Scientist: What surface does the binder cover?

Colleague: A mostly helical patch of aq_532, an uncharacterized Aquifex aeolicus protein, where charged side chains mix with a few aromatic ones. All structures and outcomes here are computed predictions, not measurements.

Scientist: The target sequence is: SDYLLRAESLFSQLKDANAKEETPYLYGKVKGYYEAIKLYAVEYKEDRIKTLFTLMSKNTKKAVRGAYTEREPLTELITFEPRVYFEEYCDGIMDECFYEKHYEKEKFIELVDYFSLKRRVEFLRNHEGKYCAPFDFGMAEALFNAVSLELMQEKPDEKVLIALREKLEPILVMAEEKLRYAMKKELPCYRNRLSEHIGYWKP

The starting antibody Fv, numbered sequentially along each chain, is: VH: QVTLKESGPTLVKPTQTLTLTCTFSGFSLSTRGMGVAWIRQPPGKALEWLAHIYWDDDKYYYPALTNRLTITKDTSKNQVVLTMTNMDPVDTATYYCAHIEWSDYFPFDYWGQGTLVTVSS VL: EIVLTQSPDFQSVTPKEKVTITCRASQSISSYIHWYQQKPDQYPKLLIKYASQSFSGVPSRFSGSGSGTDFTLTINSLEAEDAATYYCHQYYSWPYTFGQGTKVEIK

Backbone model:
């Protein structure tokens, strides 16, 4: 697919900007989108590839600009918010009613353990994952966004969801382990904590 | 669906050892990121986070109580046990166990109902 | 350890009016603070995390603000079901500590 060739061109821009060192979170996010595009290329799903490439390109532009300004803002987090339905079953003979909670696309949500993935990514995002595990967090966030986008499809693809989850899990674990270690040891990557301790400020 | 329930004695004499068991369902401590915390609340007073344990057996204790607290888990039984030695009337409190996730970092909707432990001679 | 001091200890508020609860930390905790709601005979429930981020399912009338040492929980228009004790909780460094609580009653 020509999207793969175009993606390599984006990596050239990242290399020229030294993005791996200067903007590792955004670099990881671009890499994660690229990995998702490769999965979809095997299945020739052009609409998914186009959407992911747009996100990849947008984050590449931010990484290049961020390398010159030394700023690395958090970028998009895409979450799937399934509708909840309640089914009421009443036994007219026993005059009893029972309620059962269901989610739209419940099968696919369970297949990837989506709510757990969402909480794990949100934890990293809310607790300095960008600073303590930038590359792994960025990559995990992009792969998670790809999972969310697939769940939003009319008919989600089980094979792609499984592949995305398998690629996401080890990266997410690495980010979590780095963050947990950093928090336990109070490493400098907690810049907000360090900068707000005036008597303990570090350059 | 996640549930937790505390069990153990409700009356303990001073100097005795308190042992509380948290039995839970809906998650497993074999799953990365999962943990269980013990929190207490003396009557009319603030909550106090006593200890927690993660899936990988990493353990944290409230510093002033480190010599009195022991937390252990039995993953196969879905249980976490808190032991607190040398109980004193000031330790009278409602004791809760709660689910924690490393990735959610203490944000949890799932607490046990709590068990009141009274320490009295 | 980090001490969290809430203010006021107690307030009685007319329905639909605004409630403001403050939490002051003994040292900077950046934005690493949660707010919990505890209704009578219930365990605490998470309302706000990371100073200002609403937890899932929390009504929009609840909001949090602040950073550093001074934090605020606001209930824009008090409802009857909001009568409870509210706690701030820091997770900046172990041991993680709670404020003493603020009891809110309906006048």

Take heavy Trp55 to Asp, Asp58 to Tyr and Trp102 to Tyr, with light Ser28 to Leu. Does this design bind more tightly than the start?

Colleague: No, it is predicted to fare just as poorly. Neither settles into a reliable pose, so there are no contacts to compare. The start remains the running best.

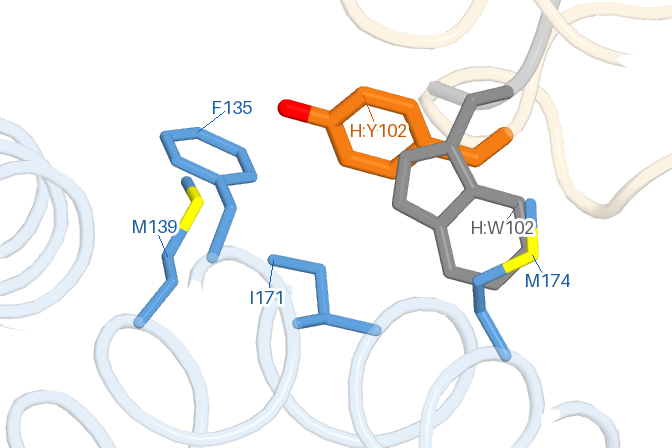
Heavy Trp102 (gray, overlaid on the new pose) to Tyr (orange), with target Phe135, Met139, Ile171 and Met174 (blue). These views use one predicted model apiece and draw its polar contacts as dashes; the text counts only contacts that most of the models share.

Scientist: Is binding tighter with heavy His52 to Leu, Thr66 to Lys and Ile100 to Thr, plus light Ser31 to Arg and His89 to Gln?

Colleague: Yes, predicted binding is far tighter, and this becomes the running best. None of the new residues touches the target consistently. They may shape the loops or the pairing of the chains, but none can be credited individually.

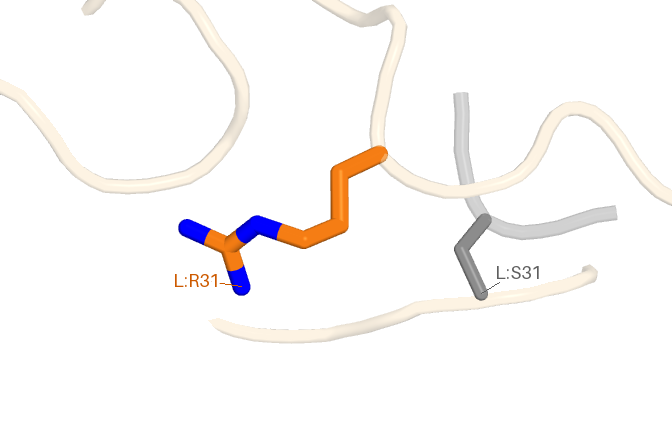
Light Ser31 to Arg, with no target residue nearby.

Scientist: Can heavy Trp102 to Phe out-bind the running best?

Colleague: No, it ties in the prediction and is dropped. In CDR-H3, the smaller ring still rests against target Phe123, Glu176 and Arg180 but loses Leu179, suggesting that the full bulk of Trp is unnecessary.

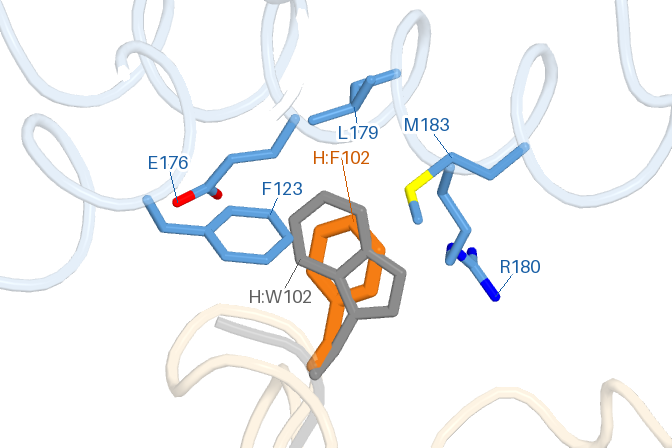
Heavy Trp102 to Phe, with target Phe123, Glu176, Leu179 and Arg180.

Scientist: Does reverting heavy Lys66 to Thr tighten binding?

Colleague: No, predicted binding is probably weaker, so Lys stays. Neither residue at this framework position has a lasting target contact. Elsewhere, contacts rearrange: heavy Asp104 replaces heavy Glu101 in pairing with target Arg119, and light Tyr91 stops packing against target His127. Any effect seems indirect.

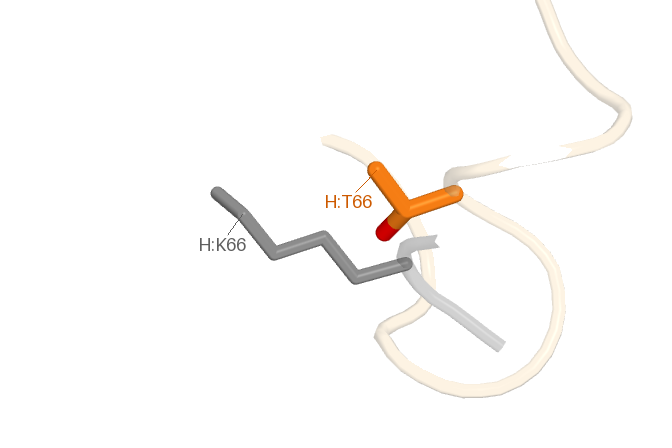
Heavy Lys66 to Thr, with no target residue in range.

Scientist: With heavy Phe106 to Trp, plus light Ser30 to Arg and Arg31 to Ser, is binding tighter?

Colleague: No, modelled binding is essentially unchanged, so none is kept. In CDR-L1, Arg30 reaches where Ser does not, forming a salt bridge with target Glu128 and hydrogen bonds to the backbone of target Tyr190 and Arg191, though it approaches the target's like-charged Arg193. Meanwhile, heavy Phe106 lies against target Phe123 and Met183, whereas Trp only grazes Met183. Gain and loss may cancel.

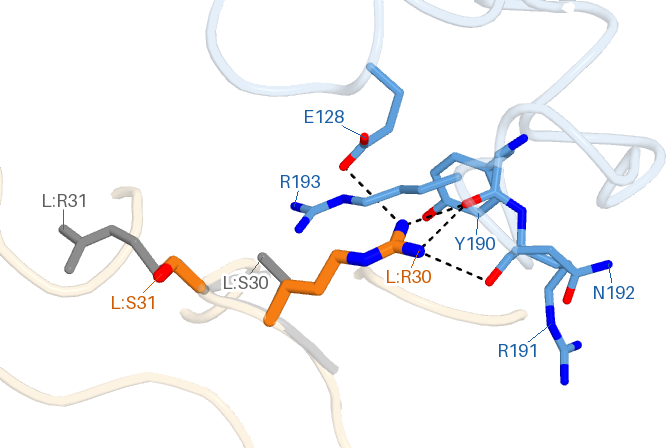
Light Ser30 to Arg and Arg31 to Ser, with target Glu128, Tyr190, Arg191 and Arg193.

Scientist: Can heavy His99 to Arg and Ser103 to Asn, with light Ser30 to Arg, out-bind the running best?

Colleague: Yes, this design is predicted to, and all three edits carry forward. Heavy Ser103 leans on target Arg120, while Asn's longer amide side chain hydrogen-bonds to target Glu176. Light Arg30 again engages target Glu128 and the Tyr190 backbone, and light Tyr32 gains a hydrogen bond to that glutamate. Heavy position 99 has no steady contact either way. The new polar bonds plausibly help, though their shares are unknown.

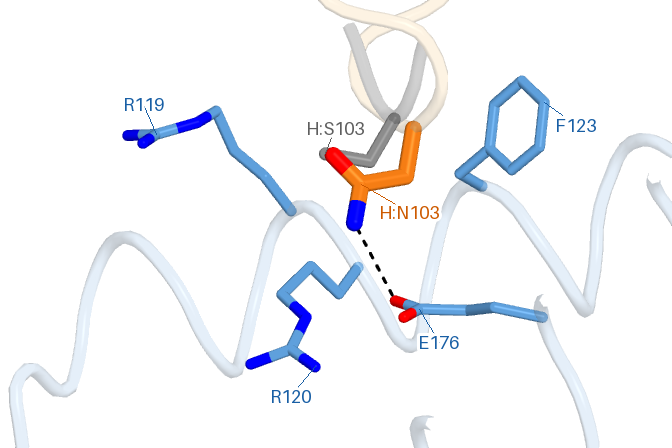
Heavy Ser103 to Asn, with target Arg119, Arg120, Phe123 and Glu176.

Scientist: Does a design with heavy Gly33 to Ser, Trp102 to Phe and Asp104 to Glu bind more tightly?

Colleague: No, less tightly by prediction, so it is set aside. Heavy Asp104 only brushes target Arg119, while the longer Glu forms a salt bridge with it. Heavy Phe102 picks up target Met183, but heavy Phe106 loses it, and heavy position 33 stays off the interface. These contacts don't clearly explain the decline.

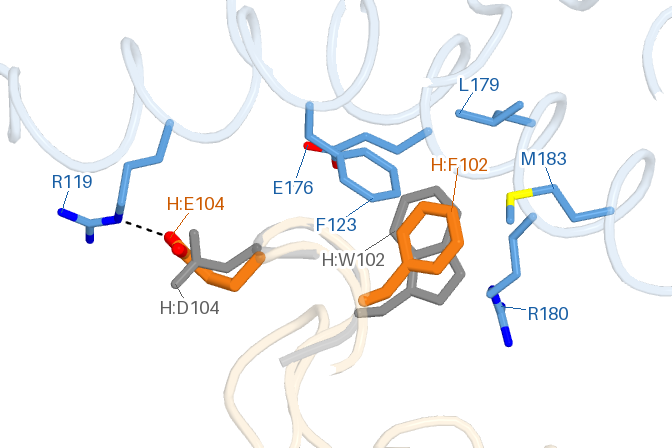
Heavy Trp102 to Phe and Asp104 to Glu, with target Arg119, Phe123, Arg180 and Met183.

Scientist: Is binding tighter with light Tyr96 to Trp?

Colleague: No, computed binding is about the same, and the running best stands. Neither ring in this CDR-L3 position holds a target contact, although light Tyr32 gains a hydrogen bond to the backbone of target Asn126.

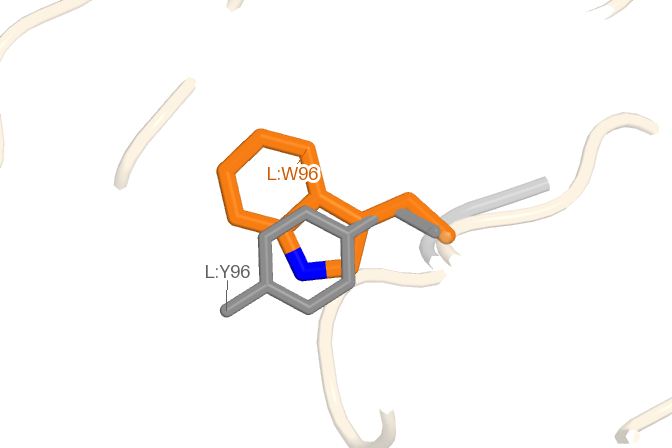
Light Tyr96 to Trp, with no target residue nearby.

Scientist: Can heavy Trp102 to Phe, with light Trp94 to Tyr and Tyr96 to Trp, out-bind the running best?

Colleague: Yes, in the prediction it can, and it becomes the running best. Light Trp94 merely skims target Glu186, whereas Tyr settles against target Lys184, whose long hydrocarbon stem suits a ring. Heavy Phe102 gives up target Leu179, and light Arg30 adds a hydrogen bond to the target's Arg191 backbone. Since the other two edits each tie alone, light Tyr94 is a plausible contributor, but the combination may matter.

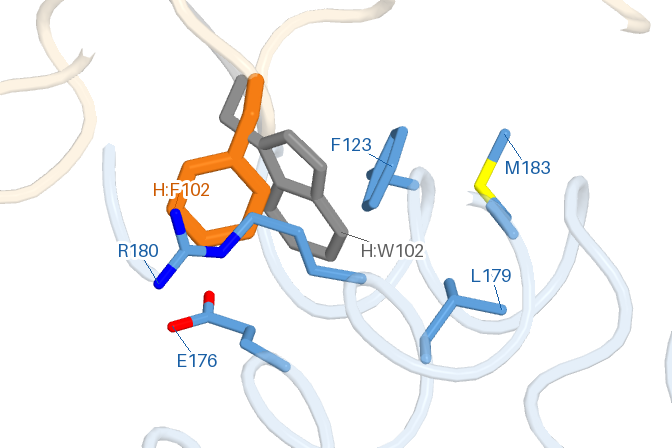
Heavy Trp102 to Phe, with target Phe123, Glu176, Leu179 and Arg180.

Scientist: Does heavy Lys66 to Thr bind more tightly in this background?

Colleague: No, just as tightly, as modelled. The position remains off the interface and no contacts change. Lys stays.

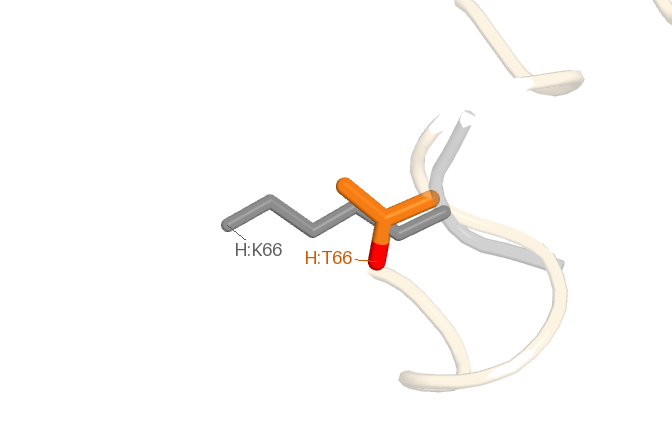
Heavy Lys66 to Thr, with no target residue in range.

Scientist: With heavy Asp58 to Glu, is binding tighter?

Colleague: No, predicted binding is slightly weaker, so Asp stays. Both acids bridge from CDR-H2 to target Arg180 and Lys184. Glu adds packing against that lysine, but light Arg30 loses its bond to the target's Arg191 backbone. Asp already reaches, so extra length may only nudge the fit.

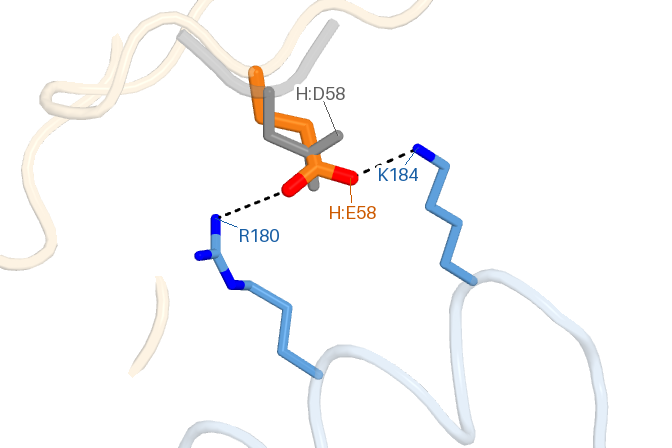
Heavy Asp58 to Glu, with target Arg180 and Lys184.

Scientist: Can heavy Gly33 to Ser and Arg99 to His, with light Arg31 to Ser, out-bind the running best?

Colleague: No, it is a predicted tie and isn't kept. None of these positions steadily touches the target before or after, and a new hydrogen bond from the heavy Lys59 backbone to target Lys184 brings no evident gain.

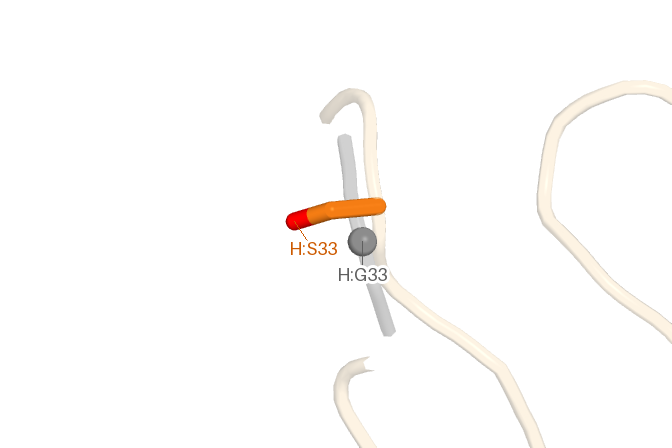
Heavy Gly33 to Ser, with no target residue nearby.

Scientist: Does pairing heavy Leu52 to His with heavy Lys66 to Thr tighten binding?

Colleague: No, it is expected to bind less tightly, and both edits are dropped. Neither position contacts the target consistently, but heavy Asn103 loses its packing against target Phe123, and light Lys49 comes near the like-charged target Arg119. A small shift in pose could be responsible.

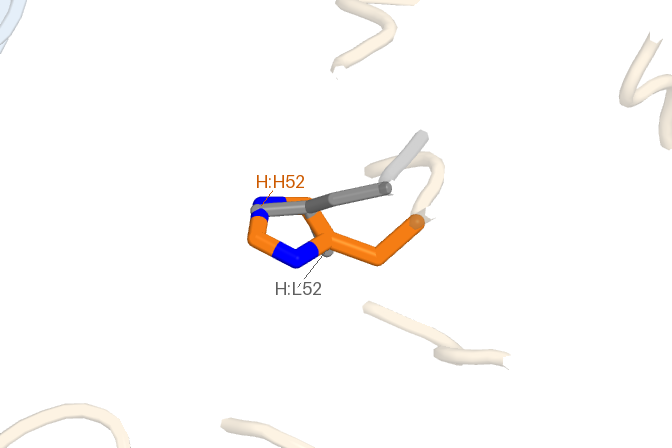
Heavy Leu52 to His, with no target residue in range.

Scientist: Is binding tighter with heavy Leu52 to His and Arg99 to His, plus light Arg31 to Ser?

Colleague: No, predicted binding is essentially unchanged, and the running best stands. The edited positions stay off the interface. The heavy Lys59 backbone gains a bond to target Lys184, while heavy Asn103 loses packing against target Glu176 and light Arg30 loses the target's Arg191 backbone. Any cost of heavy His52 apparently depends on the accompanying edits.

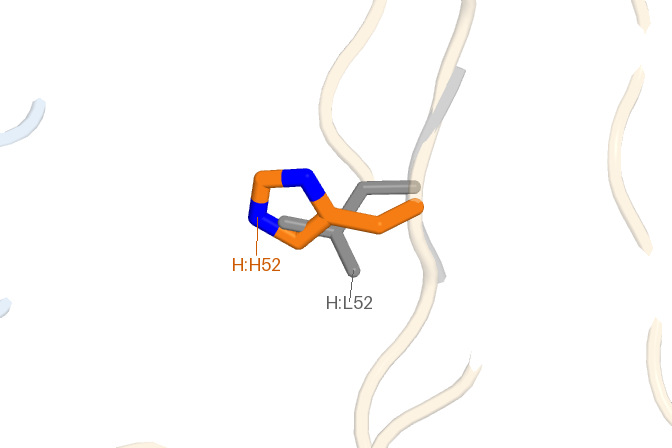
Heavy Leu52 to His, with no target residue nearby.

Scientist: Which design is best overall?

Colleague: The one that adds heavy Phe102 with light Tyr94 and Trp96 to the two earlier sets of kept edits. It has a confident pose and is predicted to bind far better than the start: VH: QVTLKESGPTLVKPTQTLTLTCTFSGFSLSTRGMGVAWIRQPPGKALEWLALIYWDDDKYYYPALKNRLTITKDTSKNQVVLTMTNMDPVDTATYYCARTEFNDYFPFDYWGQGTLVTVSS VL: EIVLTQSPDFQSVTPKEKVTITCRASQSIRRYIHWYQQKPDQYPKLLIKYASQSFSGVPSRFSGSGSGTDFTLTINSLEAEDAATYYCQQYYSYPWTFGQGTKVEIK

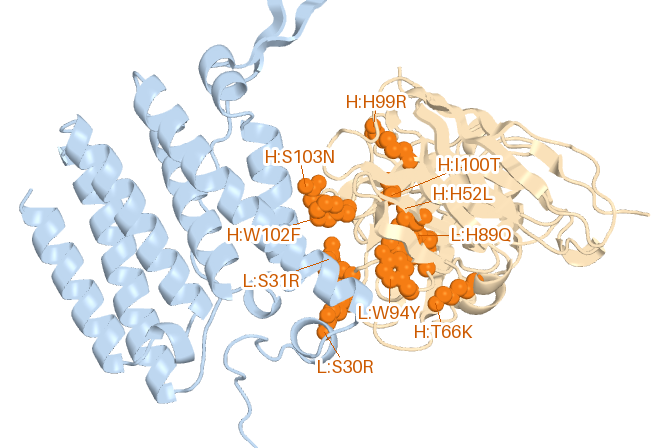
The final complex, target pale blue and binder pale orange, with side chains that differ from the start as orange spheres.

Scientist: What does this target want from a binder?

Colleague: The predictions favor aromatic packing supported by matched charges. Heavy Phe102, Tyr105 and Phe106 gather on target Phe123, while light tyrosines at 32, 50, 91, 92 and 94 together cover target His127, Tyr190 and Lys184. Acids at heavy 56 and 58 meet target Arg180, the latter also Lys184, and those at heavy 101 and 104 meet target Arg119. Target Glu176 takes heavy Arg32 and the amide of heavy Asn103, and target Glu128 takes light Arg30.

They give no reason to enlarge heavy Phe106, and they lean against lengthening heavy Asp58. They disfavor combining heavy Ser33, Phe102 and Glu104, and also reverting heavy Leu52 and Lys66 together, even though those two lie outside the contact surface.